# Minibinder design against an HTH iclR-type domain-containing protein

The target is an HTH iclR-type domain-containing protein from Pseudomonadota.

Target sequence: MSIDDREFTQHYYRASYLFARFTVPYMRNIYREFEGDMVLTLVLGEIATRNVGQFFEQPAGPLPETVLNDLAEQRRLLRPCNANSVSEATGIPRETVRRKVNALIERGWVAQDEKGHLFVTQKSAERFERFMFDTLESLLPAAQALARMLAPGAAARHDED

Starting binder sequence: DNQFAMKIMLIFMKYMPKLMQAFIQFLQKMEEADDDDDDDEEKEKIFAEFFKTSRKLFKDFADKLINAFEEQEEEEDDDDDDDDD

Modelled complex:
Amino acid sequence: MSIDDREFTQHYYRASYLFARFTVPYMRNIYREFEGDMVLTLVLGEIATRNVGQFFEQPAGPLPETVLNDLAEQRRLLRPCNANSVSEATGIPRETVRRKVNALIERGWVAQDEKGHLFVTQKSAERFERFMFDTLESLLPAAQALARMLAPGAAARHDED
Amino acid sequence: DNQFAMKIMLIFMKYMPKLMQAFIQFLQKMEEADDDDDDDEEKEKIFAEFFKTSRKLFKDFADKLINAFEEQEEEEDDDDDDDDD
């Protein structure tokens, strides 16, 4: 299902403002959490989403709570990735990705196996749990409001009020 | 629901870096235009390209959000309806 281009254009500036009200504070919080290193955030996020993305990109099955609670013991269930695939996905140069991966490993947030596969750690999951929860508290209302504003026929609803 | 919330988070994480990169490229191009030339036509082209790119990304993001919320409503209806036909 895709938004009609004319309806999207009619709502673009209001939608952009609503989205900015969420994203500006979110970006400020990331800046604080990563001490201004925004590239470190992009690399960590790409590794995390590749590791767990299959649980959310396919028709839903129960999410194994053992995976979420013990990433180190359940690493086999995570989709592996490597620095090259992270570089290709993000557009960040490979040498920069390698340096950020090393920094993430030094902090204990990423582990690398003997084949060079990268995995987020339990320490990372525990370290960012509050940040993720706070982010979701802000994101879900913003996403719902955005979806309502831009859903097909939203302009007709405004006329009927 | 943790699964739905994570799905929304993953959609956001897919598009937010792309929007950030588009904005960074816009700032770099505007800075280069100031260095070489104060041509207003060149700056208007840079604005137009950024607007086109960011608008497309935002529309794609909104499409994913709408679809995710519609799928959640269907799952709630299916879960509540033990049919007894």

All structures here are computed, as is every verdict on whether an edit strengthens, weakens or preserves binding; nothing is measured.

Trial 1. F12P replaces a phenylalanine in the binder's first helix that rests against target Phe22, Tyr26 and Leu139. Introducing it sharply decreases predicted affinity relative to the starting design, which remains the current lead. The model no longer places the binder reliably. Proline removes the aromatic ring and cannot donate a helical backbone hydrogen bond, so it probably costs both the hydrophobic contact and the helix's shape.

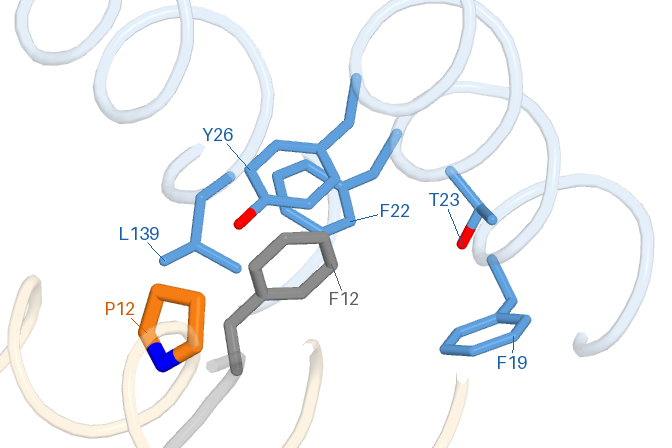
F12P near target Phe19, Phe22, Tyr26 and Leu139, with the old side chain gray, the new one orange and target residues blue. Only one of the repeated predictions is pictured each time, with dashes for its possible hydrogen bonds; the text goes by what most predictions agree on, which may be fewer bonds.

Trial 2. Q3M and K59M are made together. Binder Gln3, in the first helix, only grazes target Ala60, Gly61 and Pro62. Lys59, in the second, hydrogen-bonds to target Ser2 and the Ile3 backbone and lies against Ile3, Asp5 and Phe8. Modelling the pair suggests poorer binding, and neither edit is kept. No dependable bound arrangement emerges. Methionine cannot reproduce the lysine's hydrogen bonds, a plausible cause, although the two edits are not separated.

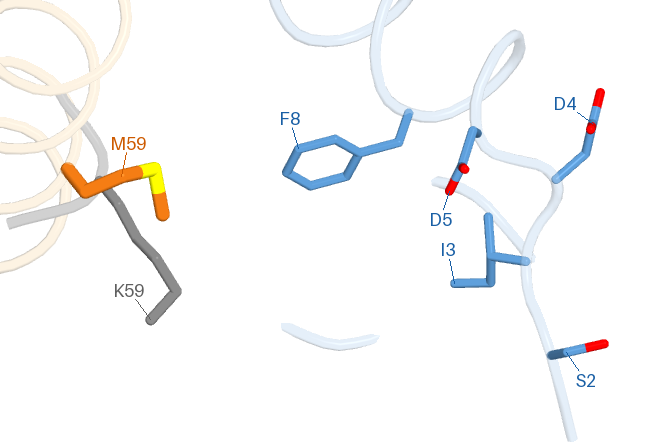
K59M beside target Ser2, Ile3, Asp5 and Phe8.

Trial 3. I66V shortens a second-helix residue that touches target Ile3, Ala147, Leu150 and Ala151. This binder is predicted to hold the target more tightly and becomes the current lead. Val66 keeps Ile3, Ala147 and Leu150 and gives up Ala151. The smaller side chain may fit more comfortably, but the contacts alone do not explain the gain.

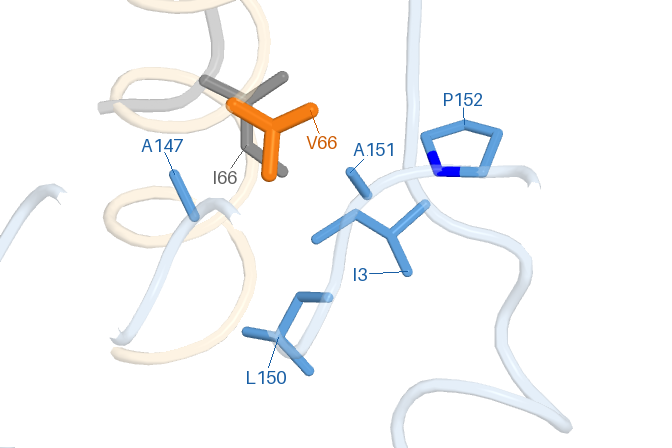
I66V among target Ile3, Ala147, Leu150 and Ala151.

Trial 4. Q21R and K59Q alter one residue in each binder helix. Gln21 hydrogen-bonds to the backbone of target Thr90, while Lys59 bonds to target Ser2 and Ile3 and touches Asp5 and Phe8. Judged against the current lead, the pair confers greatly diminished predicted binding and is dropped. The binder's placement becomes uncertain. Glutamine is polar but lacks lysine's reach and charge, and arginine may crowd the target near Thr90; either could be responsible.

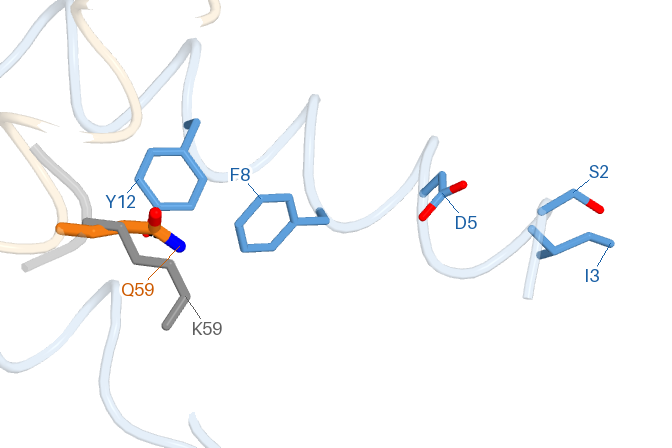
K59Q with target Ser2, Ile3, Asp5, Phe8 and Tyr12.

Trial 5. L10P and K59R replace binder Leu10, a first-helix residue leaning on target Phe56, and Lys59, with its hydrogen bonds to target Ser2 and Ile3. Swapped into the current lead, they severely impair computed binding, and both are discarded. The model finds no trustworthy complex. A proline within the helix could be enough to explain this, so the trial cannot show whether arginine is an acceptable substitute for Lys59.

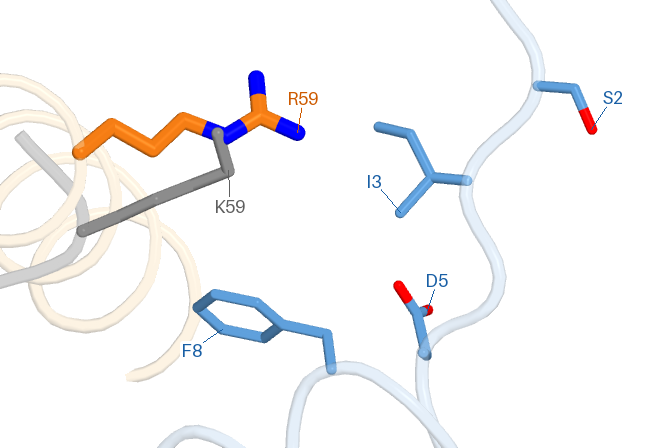
K59R next to target Ser2, Ile3, Asp5 and Phe8.

Trial 6. A5R and L10Y both fall in the first helix, where Ala5 touches target Leu136 and Leu140, and Leu10 touches Phe56. With these edits, the binder is expected to rank above the current lead, and both are carried forward. Arg5 retains the two leucines. Tyr10 spreads across target Thr49, Val52, Gly53, Phe56 and Glu57 and hydrogen-bonds to Glu57. Binder Lys14 also gains a salt bridge to Glu57, while binder Met9 and Met16 lose target Leu139 and Met27, respectively. A broad ring with a polar tip seems well suited to the surface that Gly53 leaves open, though Arg5 may share the credit.

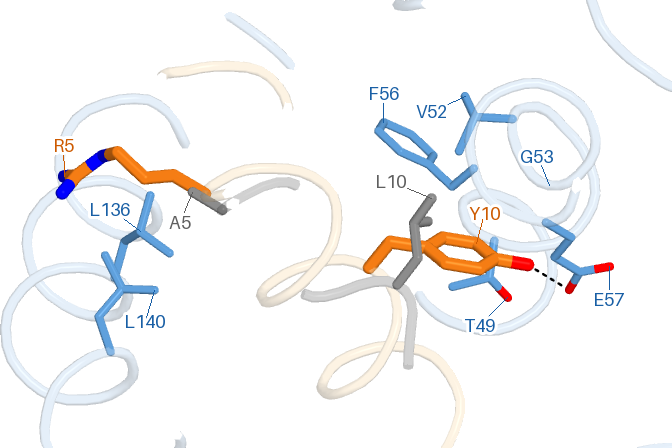
L10Y and A5R with target Thr49, Val52, Gly53, Phe56, Glu57, Leu136 and Leu140.

Trial 7. N67Q lengthens a second-helix residue that touches target Met1 and hydrogen-bonds to its backbone. Introducing it leaves predicted affinity essentially unchanged, so the current lead keeps Asn67. Gln67 makes no lasting contact with the target. The bond to Met1 therefore appears to be worth little, perhaps because a chain end tends to be mobile.

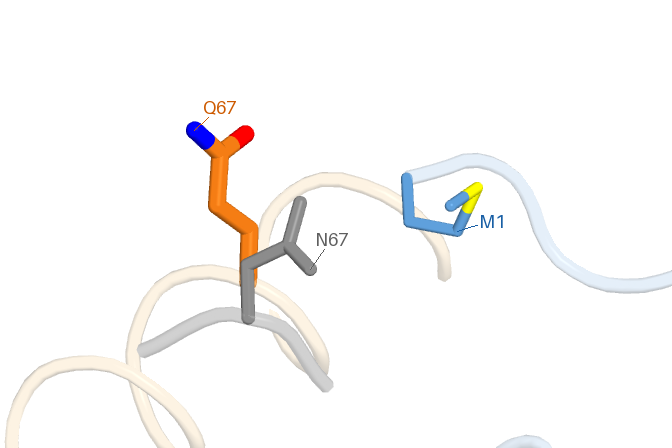
N67Q near target Met1.

Trial 8. R55D reverses the charge of a second-helix residue that forms a salt bridge with target Asp5, hydrogen-bonds to Thr9 and lies along Phe8 and Tyr12. The computation suggests far poorer binding, and Arg55 stays. The binder has no convincing position on the target. Aspartate would probably repel Asp5, and it is too short to replace arginine's contacts with the aromatic rings.

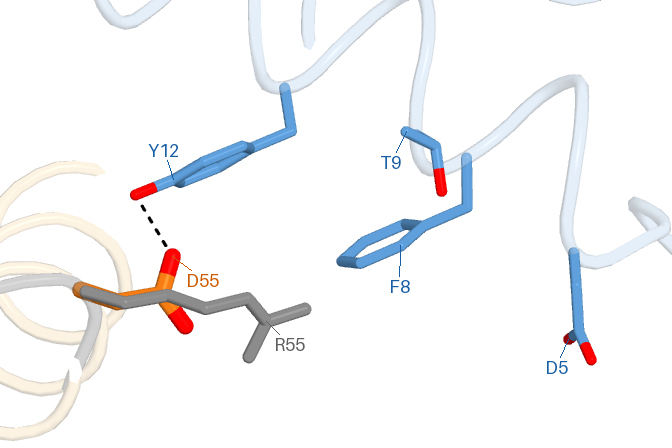
R55D facing target Asp5, Phe8, Thr9 and Tyr12.

Trial 9. P17N and A62L change two binder residues with only faint contacts: Pro17 in the first helix with target Leu42, and Ala62 in the second with Ile3, Phe8 and Leu150. The resulting binder is predicted to bind more tightly and takes over as the current lead. Asn17 sits against target Leu42 and Gly45 and hydrogen-bonds to Thr49 and the Gly45 backbone. Leu62 reaches Phe8, Leu146 and Leu150. Elsewhere, binder Lys14 gains target Thr49, Met16 recovers Met27, and Met20 trades Met27 for Thr41. Removing proline may regularize the helix, and leucine probably fills a hydrophobic gap, but their separate shares are unknown.

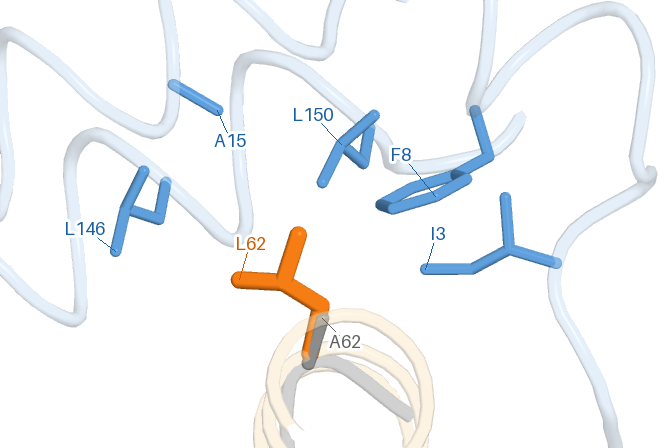
A62L among target Ile3, Phe8, Leu146 and Leu150.

Trial 10. K7M replaces a first-helix lysine that just brushes target Phe56. Judged against the current lead, it confers no appreciable change in modelled binding and is not adopted. Met7 does settle against Phe56. Binder Met6 and Tyr10 already contact that ring, which may be why more hydrophobic cover adds little.

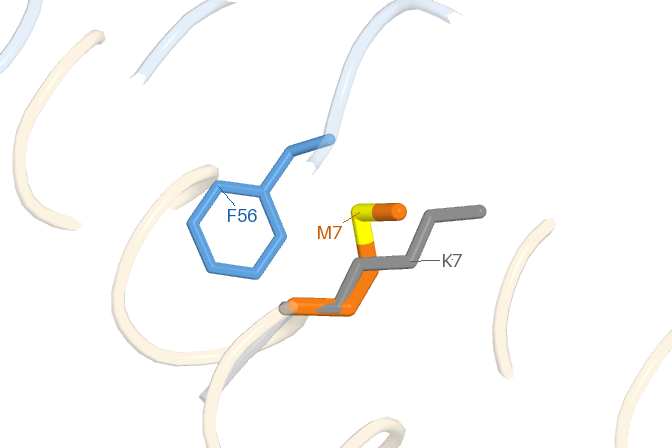
K7M beside target Phe56.

Trial 11. I24L and F69E affect the far end of each helix's contact surface. Binder Ile24 rests on target Met38, and Phe69 covers target Ala143, Gln144 and Ala147. Swapped into the current lead, the pair impairs predicted binding and is set aside. Leu24 only skims Met38, Val39 and Leu42, and Glu69 hardly reaches Gln144 and Ala147. Binder Leu65 also loses target Leu146. A carboxylate seems a poor cover for an alanine-rich surface, but packing loosens at both sites, so neither edit can take the blame alone.

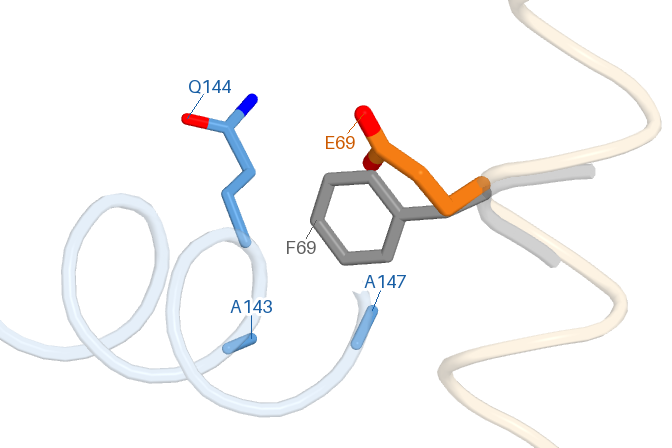
F69E opposite target Ala143, Gln144 and Ala147.

Trial 12. K59L is made on its own. In the current lead, Lys59 hydrogen-bonds to target Ser2 and the Ile3 backbone, forms a salt bridge with Asp5 and touches Phe8. With leucine there, the binder is expected to rank far below the current lead, so lysine stays. Leu59 holds no stable contact, and its neighbours loosen too: binder Arg55 loses its bond to target Thr9, and Phe58 and Leu62 lose Phe8. Lysine's charged tip apparently secures the target's N-terminal segment against the second helix. Its loss may also have contributed in trials 2 and 4.

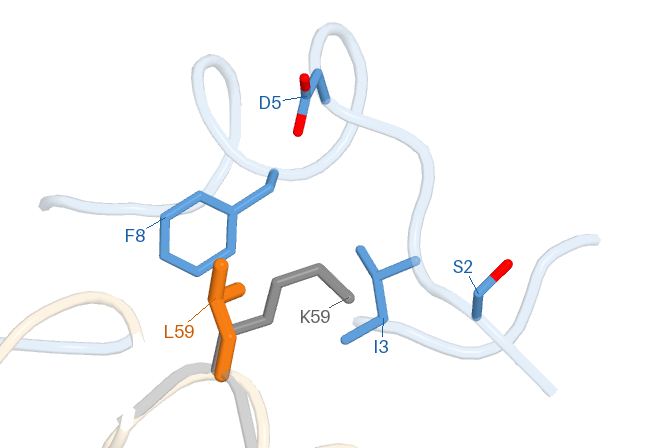
K59L with target Ser2, Ile3, Asp5 and Phe8.

Trial 13. N67F puts an aromatic ring in place of the binder asparagine that touches and hydrogen-bonds to target Met1. Introducing it leaves computed affinity about where it was, and the current lead stands. Phe67 makes only glancing contact with Met1. Since glutamine and phenylalanine both give up the bond without evident cost, this position seems peripheral.

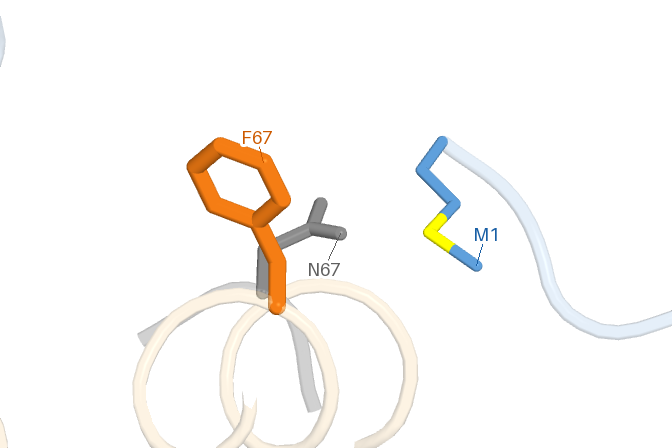
N67F alongside target Met1.

Trial 14. Q21A trims a first-helix glutamine that touches target Thr90 and hydrogen-bonds to the backbones of Ala89 and Thr90. Modelling suggests better binding, and this design becomes the current lead. Ala21 still touches Thr90, but the hydrogen bonds disappear and binder Met20 loses target Met38. The contacts do not account for the improvement. Alanine favors a helix and may sit more easily in a tight space, an idea compatible with trial 4, where arginine occupied this position.

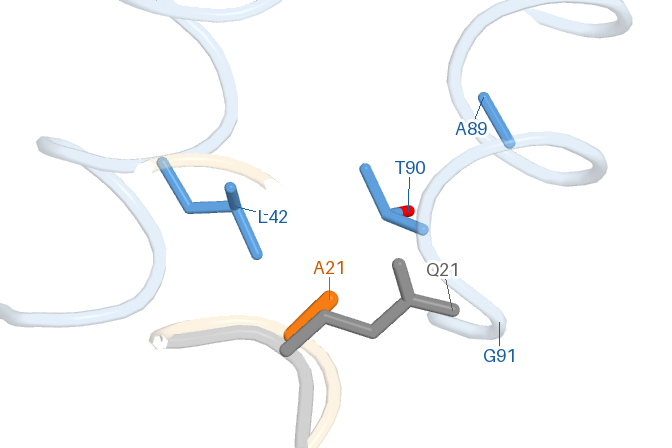
Q21A near target Leu42, Ala89, Thr90 and Gly91.

Trial 15. I8F and Y10M both alter the first helix. Ile8 lies against target Leu139 and Leu140, while Tyr10 spans Thr49, Val52, Gly53, Phe56 and Glu57 and hydrogen-bonds to Glu57. This binder is predicted to bind much more loosely, and neither edit is retained. Phe8 of the binder contacts target Leu140 and Ala143 but not Leu139, and Met10 loses Val52 and Glu57. Binder Phe12, Tyr15 and Met20 pick up target Thr135, Phe19 and Met38, respectively, while Leu65 loses Leu146. The bulkier residue at position 8 may shift the helix, and methionine lacks tyrosine's ring and hydroxyl; either or both could explain the drop.

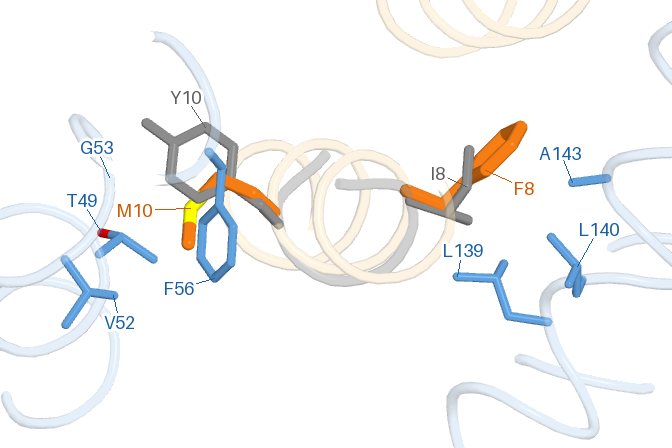
Y10M and I8F with target Thr49, Val52, Gly53, Phe56, Leu139, Leu140 and Ala143.

The best design overall comes from trial 14 and carries A5R, L10Y, P17N, Q21A, A62L and I66V. It is predicted to bind far better than the starting design, with a confidently modelled interface in which binder Arg5 also forms a salt bridge to target Glu137.

Final binder sequence: DNQFRMKIMYIFMKYMNKLMAAFIQFLQKMEEADDDDDDDEEKEKIFAEFFKTSRKLFKDFLDKLVNAFEEQEEEEDDDDDDDDD

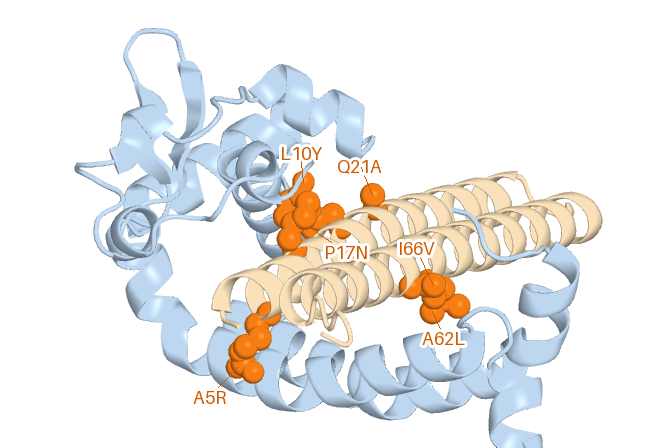
The final complex, with the target pale blue, the binder pale orange and side chains that differ from the start as orange spheres.

The predictions favor a binder with two hydrophobic helical faces and a few well-placed polar anchors. On the first helix, Phe12 supplies an aromatic ring to target Phe19, Phe22, Tyr26 and Leu139, with Ile8 and Met9 covering the stretch from Met132 to Leu140. The favored designs also have tyrosine at position 10 and asparagine at 17, hydrogen-bonding to target Glu57, Gly45 and Thr49, although each arrived with another edit. Position 21 does better with alanine than glutamine.

On the second helix, the predictions favor long, positive side chains, Arg55 and Lys59, facing the target's N-terminal region around Asp5. Binder Phe58, Leu62, Leu65 and Phe69 provide hydrophobic cover over target Phe8, Phe19 and the stretch from Ala143 to Leu150, and valine is preferred to isoleucine at position 66. The substitutions tried at positions 7 and 67 make little difference. The computed results argue against proline within the first helix, an acid at position 55 and a neutral residue at 59, and, on the evidence of paired edits only, against glutamate at 69 or added bulk at 8.